# Side-chain substitutions in a minibinder for archaeal peptidyl-tRNA hydrolase

The target is an archaeal peptidyl-tRNA hydrolase: MQQETEKSYKQCIVIRADLKLTKGKAAVQAAHASILSYELAPIEDRERWKQQGQKKVVLKVYSLEELKKLRDAAEKLGLPCAIVEDAGLTEVPPGTVTALGIGPASAEEIDKVTGHLKLL

The starting binder is: MRVTLFVPAKNRDRLVAFLRERVDRFGAESVERALRQIAEPRIGPPDAPLEPGEAVLAPNGYFVVSLEVR

Structure prediction before any mutation:
């Protein structure tokens, strides 16, 4: 049997590192984004991603402008996504955008949007 | 917590089902408002200032839906 290129699936979560959220708060924002993005994904993508082990990567940007550019890029590729805003408890003003969830989707598609970003 | 969802218009039925299944999370008034606006969408930019339960159809073919999680 010939080895073929595998089509892998992953989910990307993008966190605003410039906000300097505590580790716990950043983790909670990532969890919110992950669940919402998963729930918006097509059933086929969700099922393939789950069968492959639910790979997630948490990446960072340093501004709202960067995050909006990623949202726009995901939209051009037809990828559903979700933006999470904080309630404004302690570290940031109310309504501050903290996270973006994209996917699950094929890694090829996800990498076109987030492949240049660094891990959080 | 507020969230904004970006869903391709071709996936409208999935967005509708998503909302109907999560009335407890988002509130009945907000879900009903969002469902009405998805059914008769207005065109708006993806950055439109939306209150919870409001939705627009962006020119690139995405629904943009604002919600608040209880």

Every structure and outcome below reflects a computed view of the interface, not a laboratory measurement.

## The binder's first strand

Candidate 1 carries the binder substitution L5S. Against the starting design, which is the current lead, it loses on predicted affinity. L5 sits in the first strand and rests against target L40, whereas the serine variant cannot be placed on the target with confidence. A small polar side chain is probably a poor partner for this hydrophobic spot, and L5 stays.

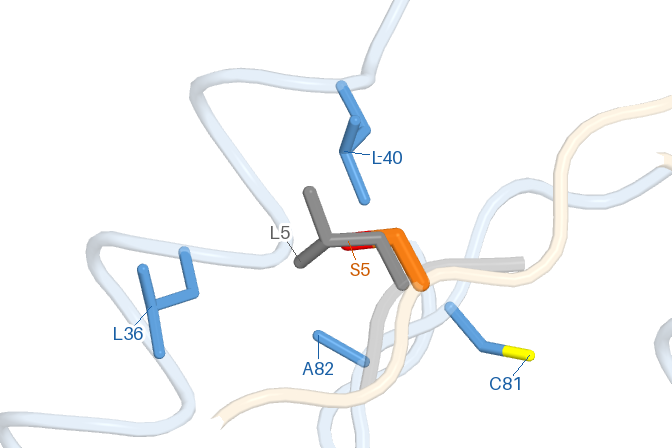
L5S, with the old side chain in gray, the new one in orange, and target L36, L40, C81 and A82 in blue. Here and below, any dashes link polar atoms that lie close in one sampled model; only those that persist from model to model count as bonds in the text.

Candidate 2 carries V3L. As far as binding the target goes, the substitution is predicted to be detrimental. V3, on the same strand, touches target L36 and V84, but no reliable complex emerges with leucine. Both residues are hydrophobic, so the loss may reflect leucine's extra length or its weaker preference for strands. Valine is retained.

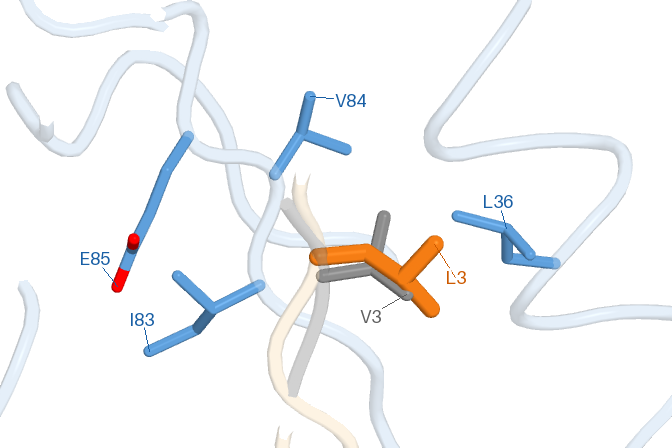
V3L beside target L36, I83, V84 and E85.

Candidate 3 introduces V7E, which is expected to lower binding sharply. V7 is another first-strand contact for target L40, and the glutamate variant has no dependable binding position. The likely cost is that of pressing a charge against a nonpolar surface. The lead is unchanged.

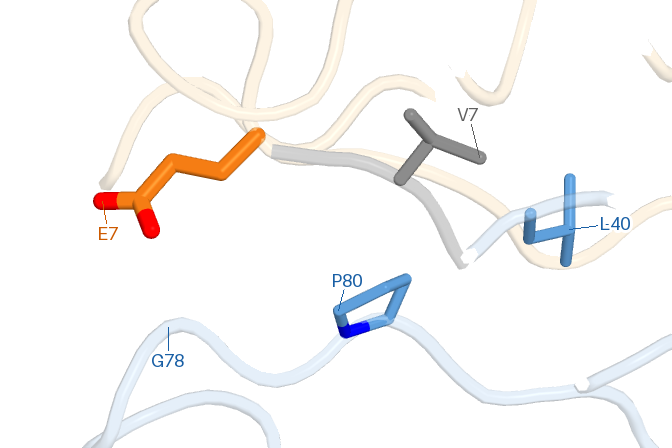
V7E, overlaid on the earlier design's pose, with target L40, G78 and P80.

## Positions facing target E75

Candidate 4 carries N60R. Taken on its own, it appears to favor binding in the prediction. N60, in a binder loop, hydrogen-bonds to E75 on a target helix. Arginine gives up that bond and lies near the like charge of target K76. Elsewhere, binder R2 and V3 lose their packing against target E85 and V84, respectively. These contacts do not explain the gain, but N60R is carried forward.

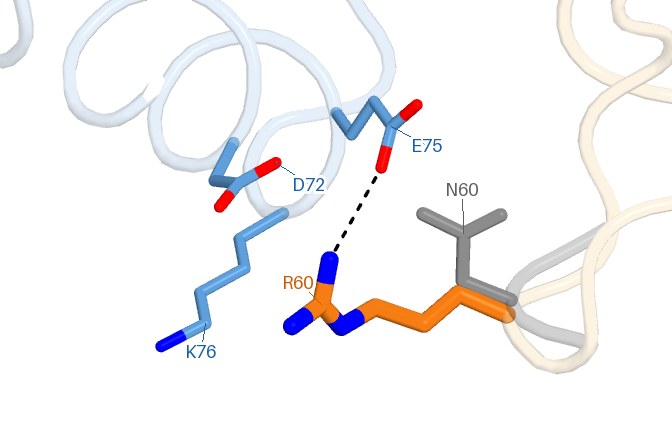
N60R with target D72, E75 and K76.

Candidate 5 combines T4L/A9E/Y62Q, and the result is modelled as a far looser binder than the current lead. In the lead, T4 pairs its backbone with target I83, and loop residue A9 has no lasting contact. Y62, in the third strand, lies against target E75, G78 and L79 and hydrogen-bonds to their backbone and that of A74. The variant yields no trustworthy complex, and the loss cannot be assigned to any one substitution. All three are dropped.

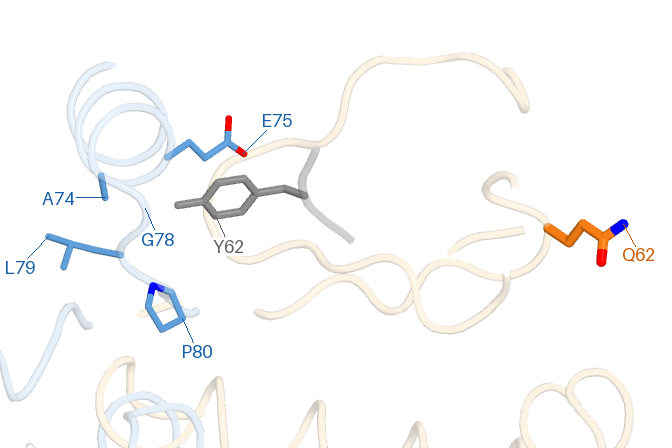
Y62Q, overlaid on the earlier design's pose, with target A74, E75, G78, L79 and P80.

Candidate 6 carries Y62N, which is predicted to strongly disfavor complex formation. Tyrosine reaches the end of the target helix and the loop beyond it, while the asparagine variant finds no convincing placement. Asparagine may give up the ring's contacts without supplying a useful alternative. The lead stands.

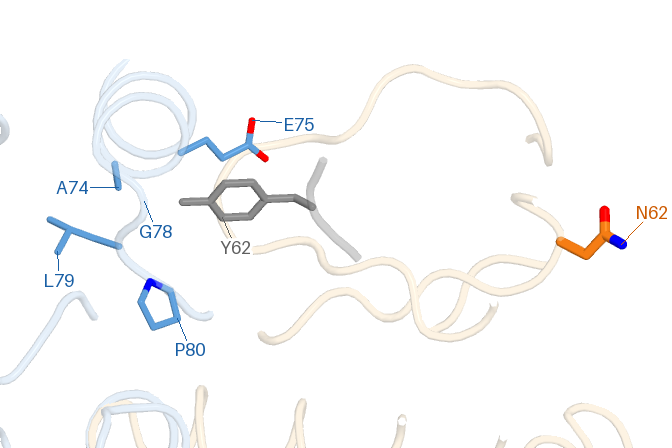
Y62N, superimposed on the earlier design's pose, near target A74, E75, G78, L79 and P80.

Candidate 7 carries Y62T. Against the current lead, it wins on predicted affinity by a wide margin. Threonine trades tyrosine's broad contacts for packing and a hydrogen bond with target E75 alone. Meanwhile, binder R2 regains its packing against target E85, binder P8 meets target L79, and binder R14 leaves target P42 and bonds to the backbone of target E39.

A large ring is therefore unnecessary here. Threonine branches at its beta carbon and suits strands better than asparagine does, which may explain why these two small polar residues fare so differently. Y62T joins N60R in the lead.

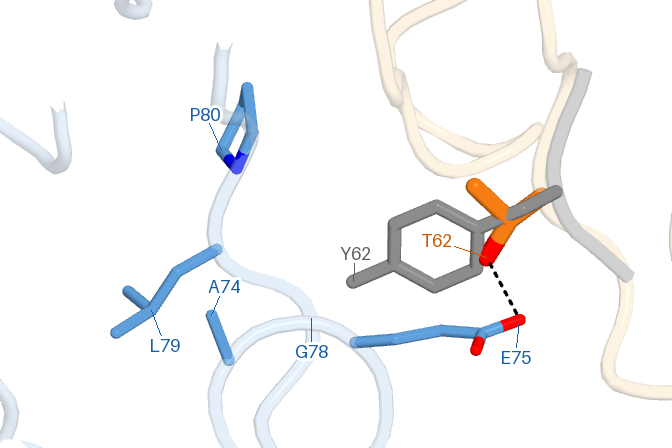
Y62T with target A74, E75, G78, L79 and P80.

## The binder's helices and the surface around target L40

Candidate 8 carries L5Y. For binding to the target, it is predicted to be highly detrimental. Leucine touches target L40, and tyrosine extends this to L36 and A82. However, binder P8 loses target L79, while binder R14 stops packing against target L40 and shifts its hydrogen bond from the backbone of E39 to that of L40. The ring may unsettle the surrounding fit despite touching more residues. Together with L5S, this suggests that position 5 suits a medium-sized hydrophobic side chain, and leucine stays.

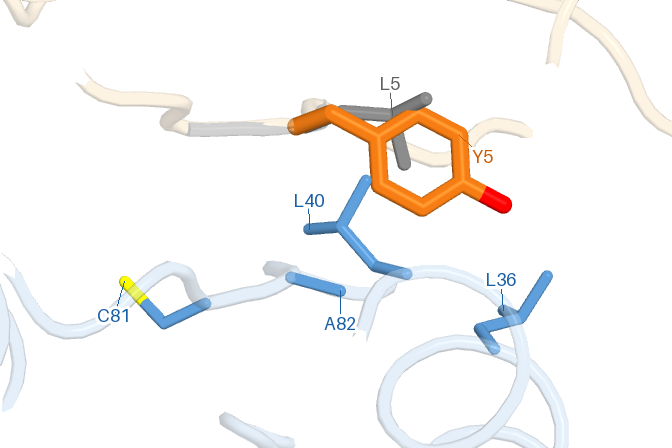
L5Y beside target L36, L40, C81 and A82.

Candidate 9 introduces R22N, which is expected to raise binding. R22, in the binder's first helix, lies against target E39 and forms a salt bridge with it, whereas asparagine only grazes that residue. The contacts do not account for the improvement, although binder R25 also pairs with target E39 and may make the bridge from position 22 dispensable. R22N is carried forward.

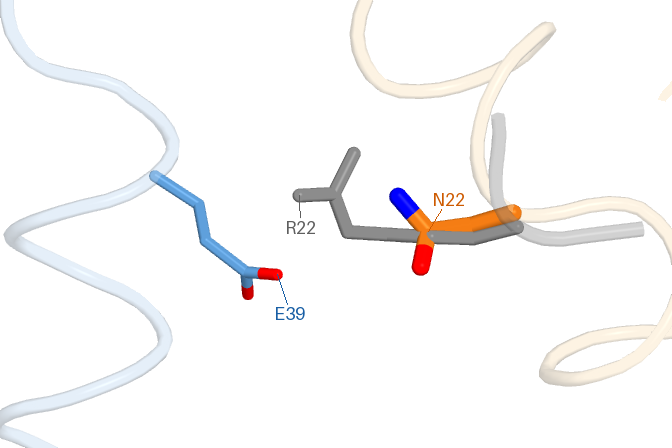
R22N with target E39.

Candidate 10 carries V31I. By itself, it appears about neutral for predicted binding. Position 31 lies in the second helix, where neither side chain keeps contact with the target, so the slightly larger residue presumably goes unnoticed at the interface. The lead keeps valine.

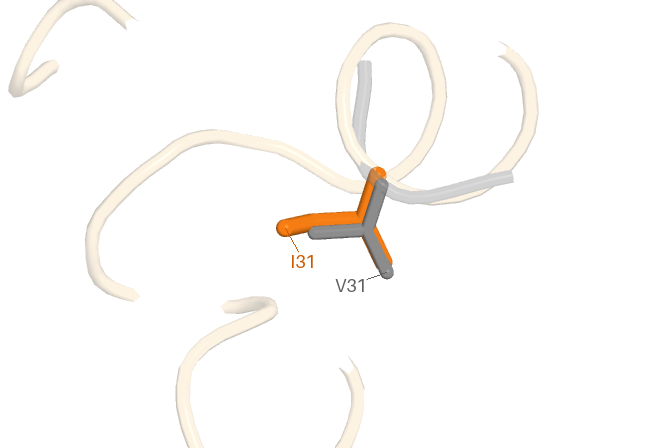
V31I, with no target residue near enough to be drawn.

Candidate 11 combines L5K/F6Q/R14Q and is computed to bind far more loosely than the current lead. K5 still touches target L40, adding a salt bridge to E39 and a hydrogen bond to the backbone of L36. Q6 preserves the first strand's backbone pairing with target C81 and bonds to target R71, but loses phenylalanine's packing against I83. In the first helix, Q14 avoids arginine's proximity to the like charge of target R46, and bonds to the target backbone at L40 and A41 instead of E39.

Elsewhere, binder M1 and L15 gain packing, but binder P8 loses target L79 and binder D47 loses its salt bridge to target K68. The new polar contacts may fail to repay the cost of removing water from these side chains, though no single substitution can be blamed. None is kept.

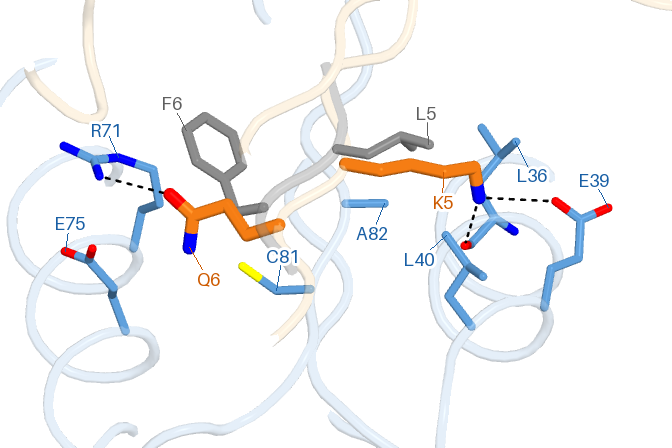
L5K/F6Q with target L36, E39, L40, R71, E75, C81 and A82.

## Loops and strands across the binding face

Candidate 12 carries R60N, a return to the starting residue that likely disfavors complex formation, according to the prediction. In the current lead, R60 lies against target E75 and K76 and forms a salt bridge with E75. Asparagine makes only glancing contact with them, and binder T62 loses its hydrogen bond to target E75. Arginine's reach toward the glutamate seems to outweigh any repulsion from the lysine, and R60 stays.

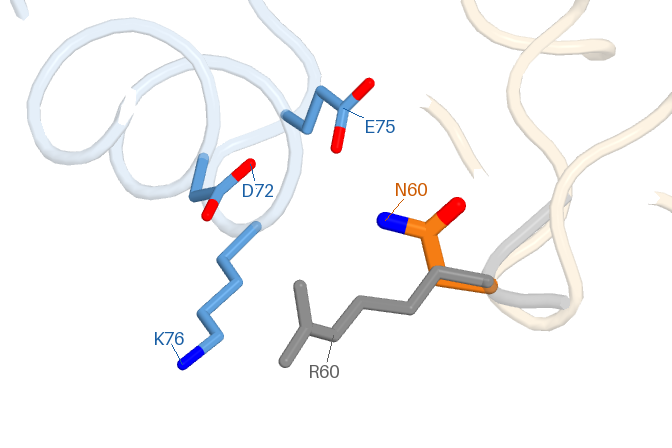
R60N with target D72, E75 and K76.

Candidate 13 combines T4Y/N11L/A58T. Against the current lead, it wins on predicted affinity. Y4 keeps the backbone pairing with target I83, adds packing against I83 and E85, and hydrogen-bonds to E85. Loop residue N11 only skims target P42, G78 and P80, whereas leucine settles against both prolines, whose rings offer nonpolar surface. In the second strand, T58 turns alanine's faint contact with target E75 into a hydrogen bond. Binder P46 also gains contact with target R71. Each substitution is plausibly useful, but none is tested alone, and the three enter the lead together.

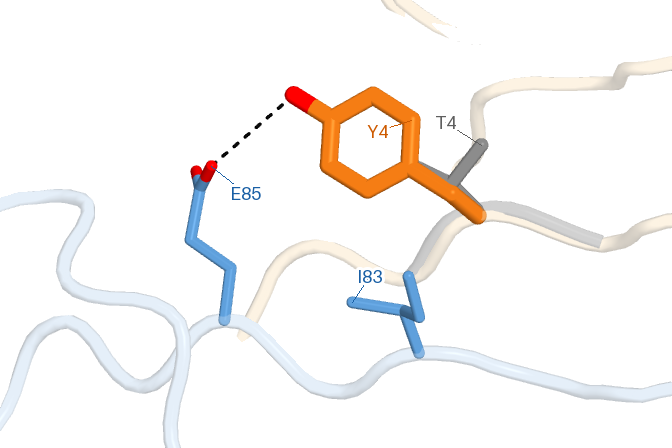
T4Y beside target I83 and E85.

Candidate 14 carries R60K. As far as binding goes, it is predicted to be roughly neutral. In this lead, R60 touches target E75 and K76 but shows no salt bridge. Lysine keeps the E75 contact and loses both the packing and the like-charge encounter with K76. Either long, positive side chain seems to serve, and arginine is retained.

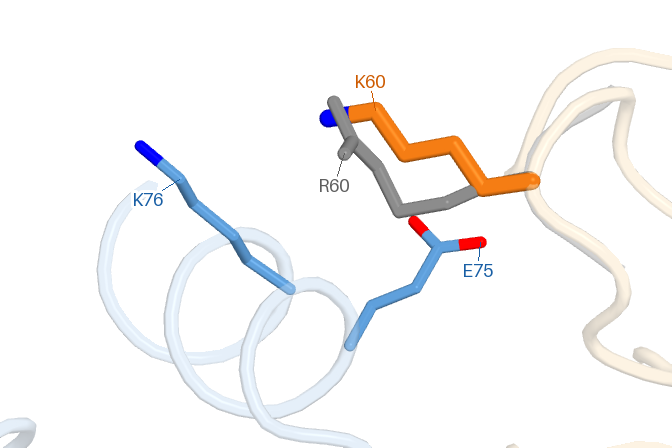
R60K with target E75 and K76.

Candidate 15 introduces V56S, which is expected to leave binding essentially intact. Neither valine nor serine at this second-strand position makes a persistent target contact, which probably explains the tolerance. The substitution is not adopted.

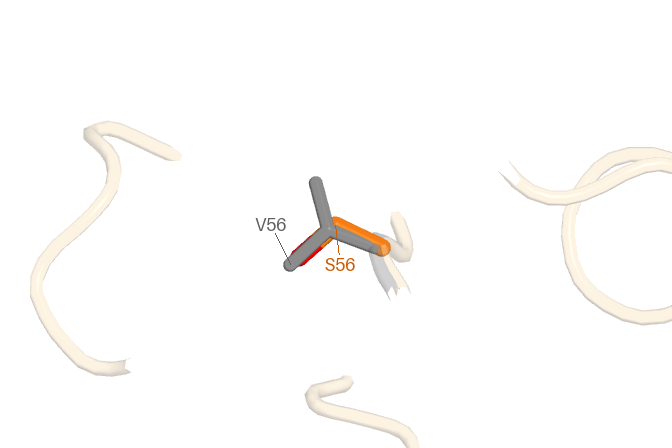
V56S, with no target residue close enough to appear.

Candidate 16 carries L11F. Taken on its own, it appears to make little difference to modelled binding. Phenylalanine rests against target P42 and P80 just as leucine does, suggesting that either hydrophobic side chain covers this patch adequately. Leucine stays.

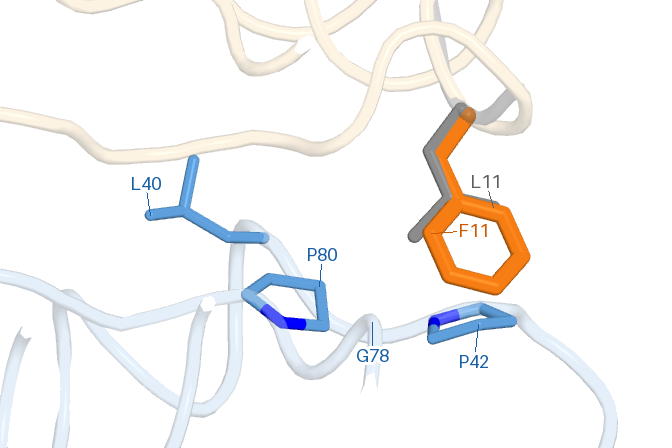
L11F with target L40, P42, G78 and P80.

## The whole interface

The best design is candidate 13, which differs from the start by T4Y/N11L/R22N/A58T/N60R/Y62T. It is predicted to bind far better than the starting design, and its interface is modelled with confidence.

Its sequence is: MRVYLFVPAKLRDRLVAFLRENVDRFGAESVERALRQIAEPRIGPPDAPLEPGEAVLTPRGTFVVSLEVR

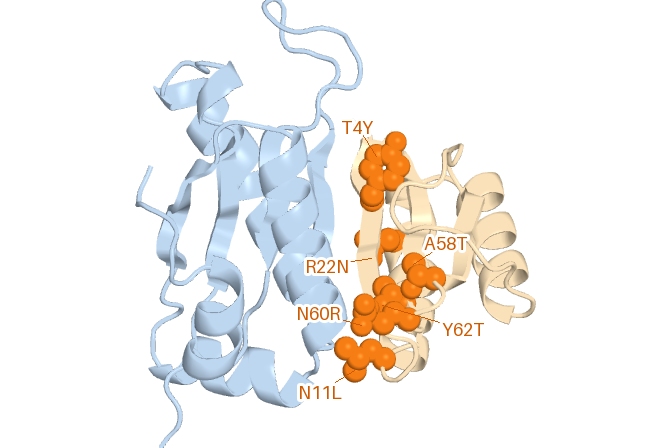
The final complex, with the target in pale blue, the binder in pale orange, and side chains that differ from the start as orange spheres.

The predictions favor a binder whose first strand pairs with the target's strand, through backbone hydrogen bonds from binder positions 2, 4 and 6 to target E85, I83 and C81. Closely fitted hydrophobic side chains accompany this pairing: binder V3 against target L36, binder L5 and V7 against target L40, and binder F6 against target R71, C81 and I83. Binder P8 covers the target loop from G78 to P80. Tyrosine at binder position 4 and leucine at 11 belong to a favorable combination, and phenylalanine serves about equally at 11.

Around target E75, the predictions favor threonine at binder position 62 and a long, positive side chain at 60, with T58 offering a further hydrogen bond. At target E39, binder R14, F18 and R25 maintain contact, while position 22 does better as asparagine than as arginine.

The substitutions to avoid, on these predictions, are serine or tyrosine at binder position 5, leucine at 3, glutamate at 7 and asparagine at 62, along with the combinations T4L/A9E/Y62Q and L5K/F6Q/R14Q. Additional contacts do not by themselves improve predicted binding, which appears to depend more on how well each side chain's size, shape and polarity suit its site.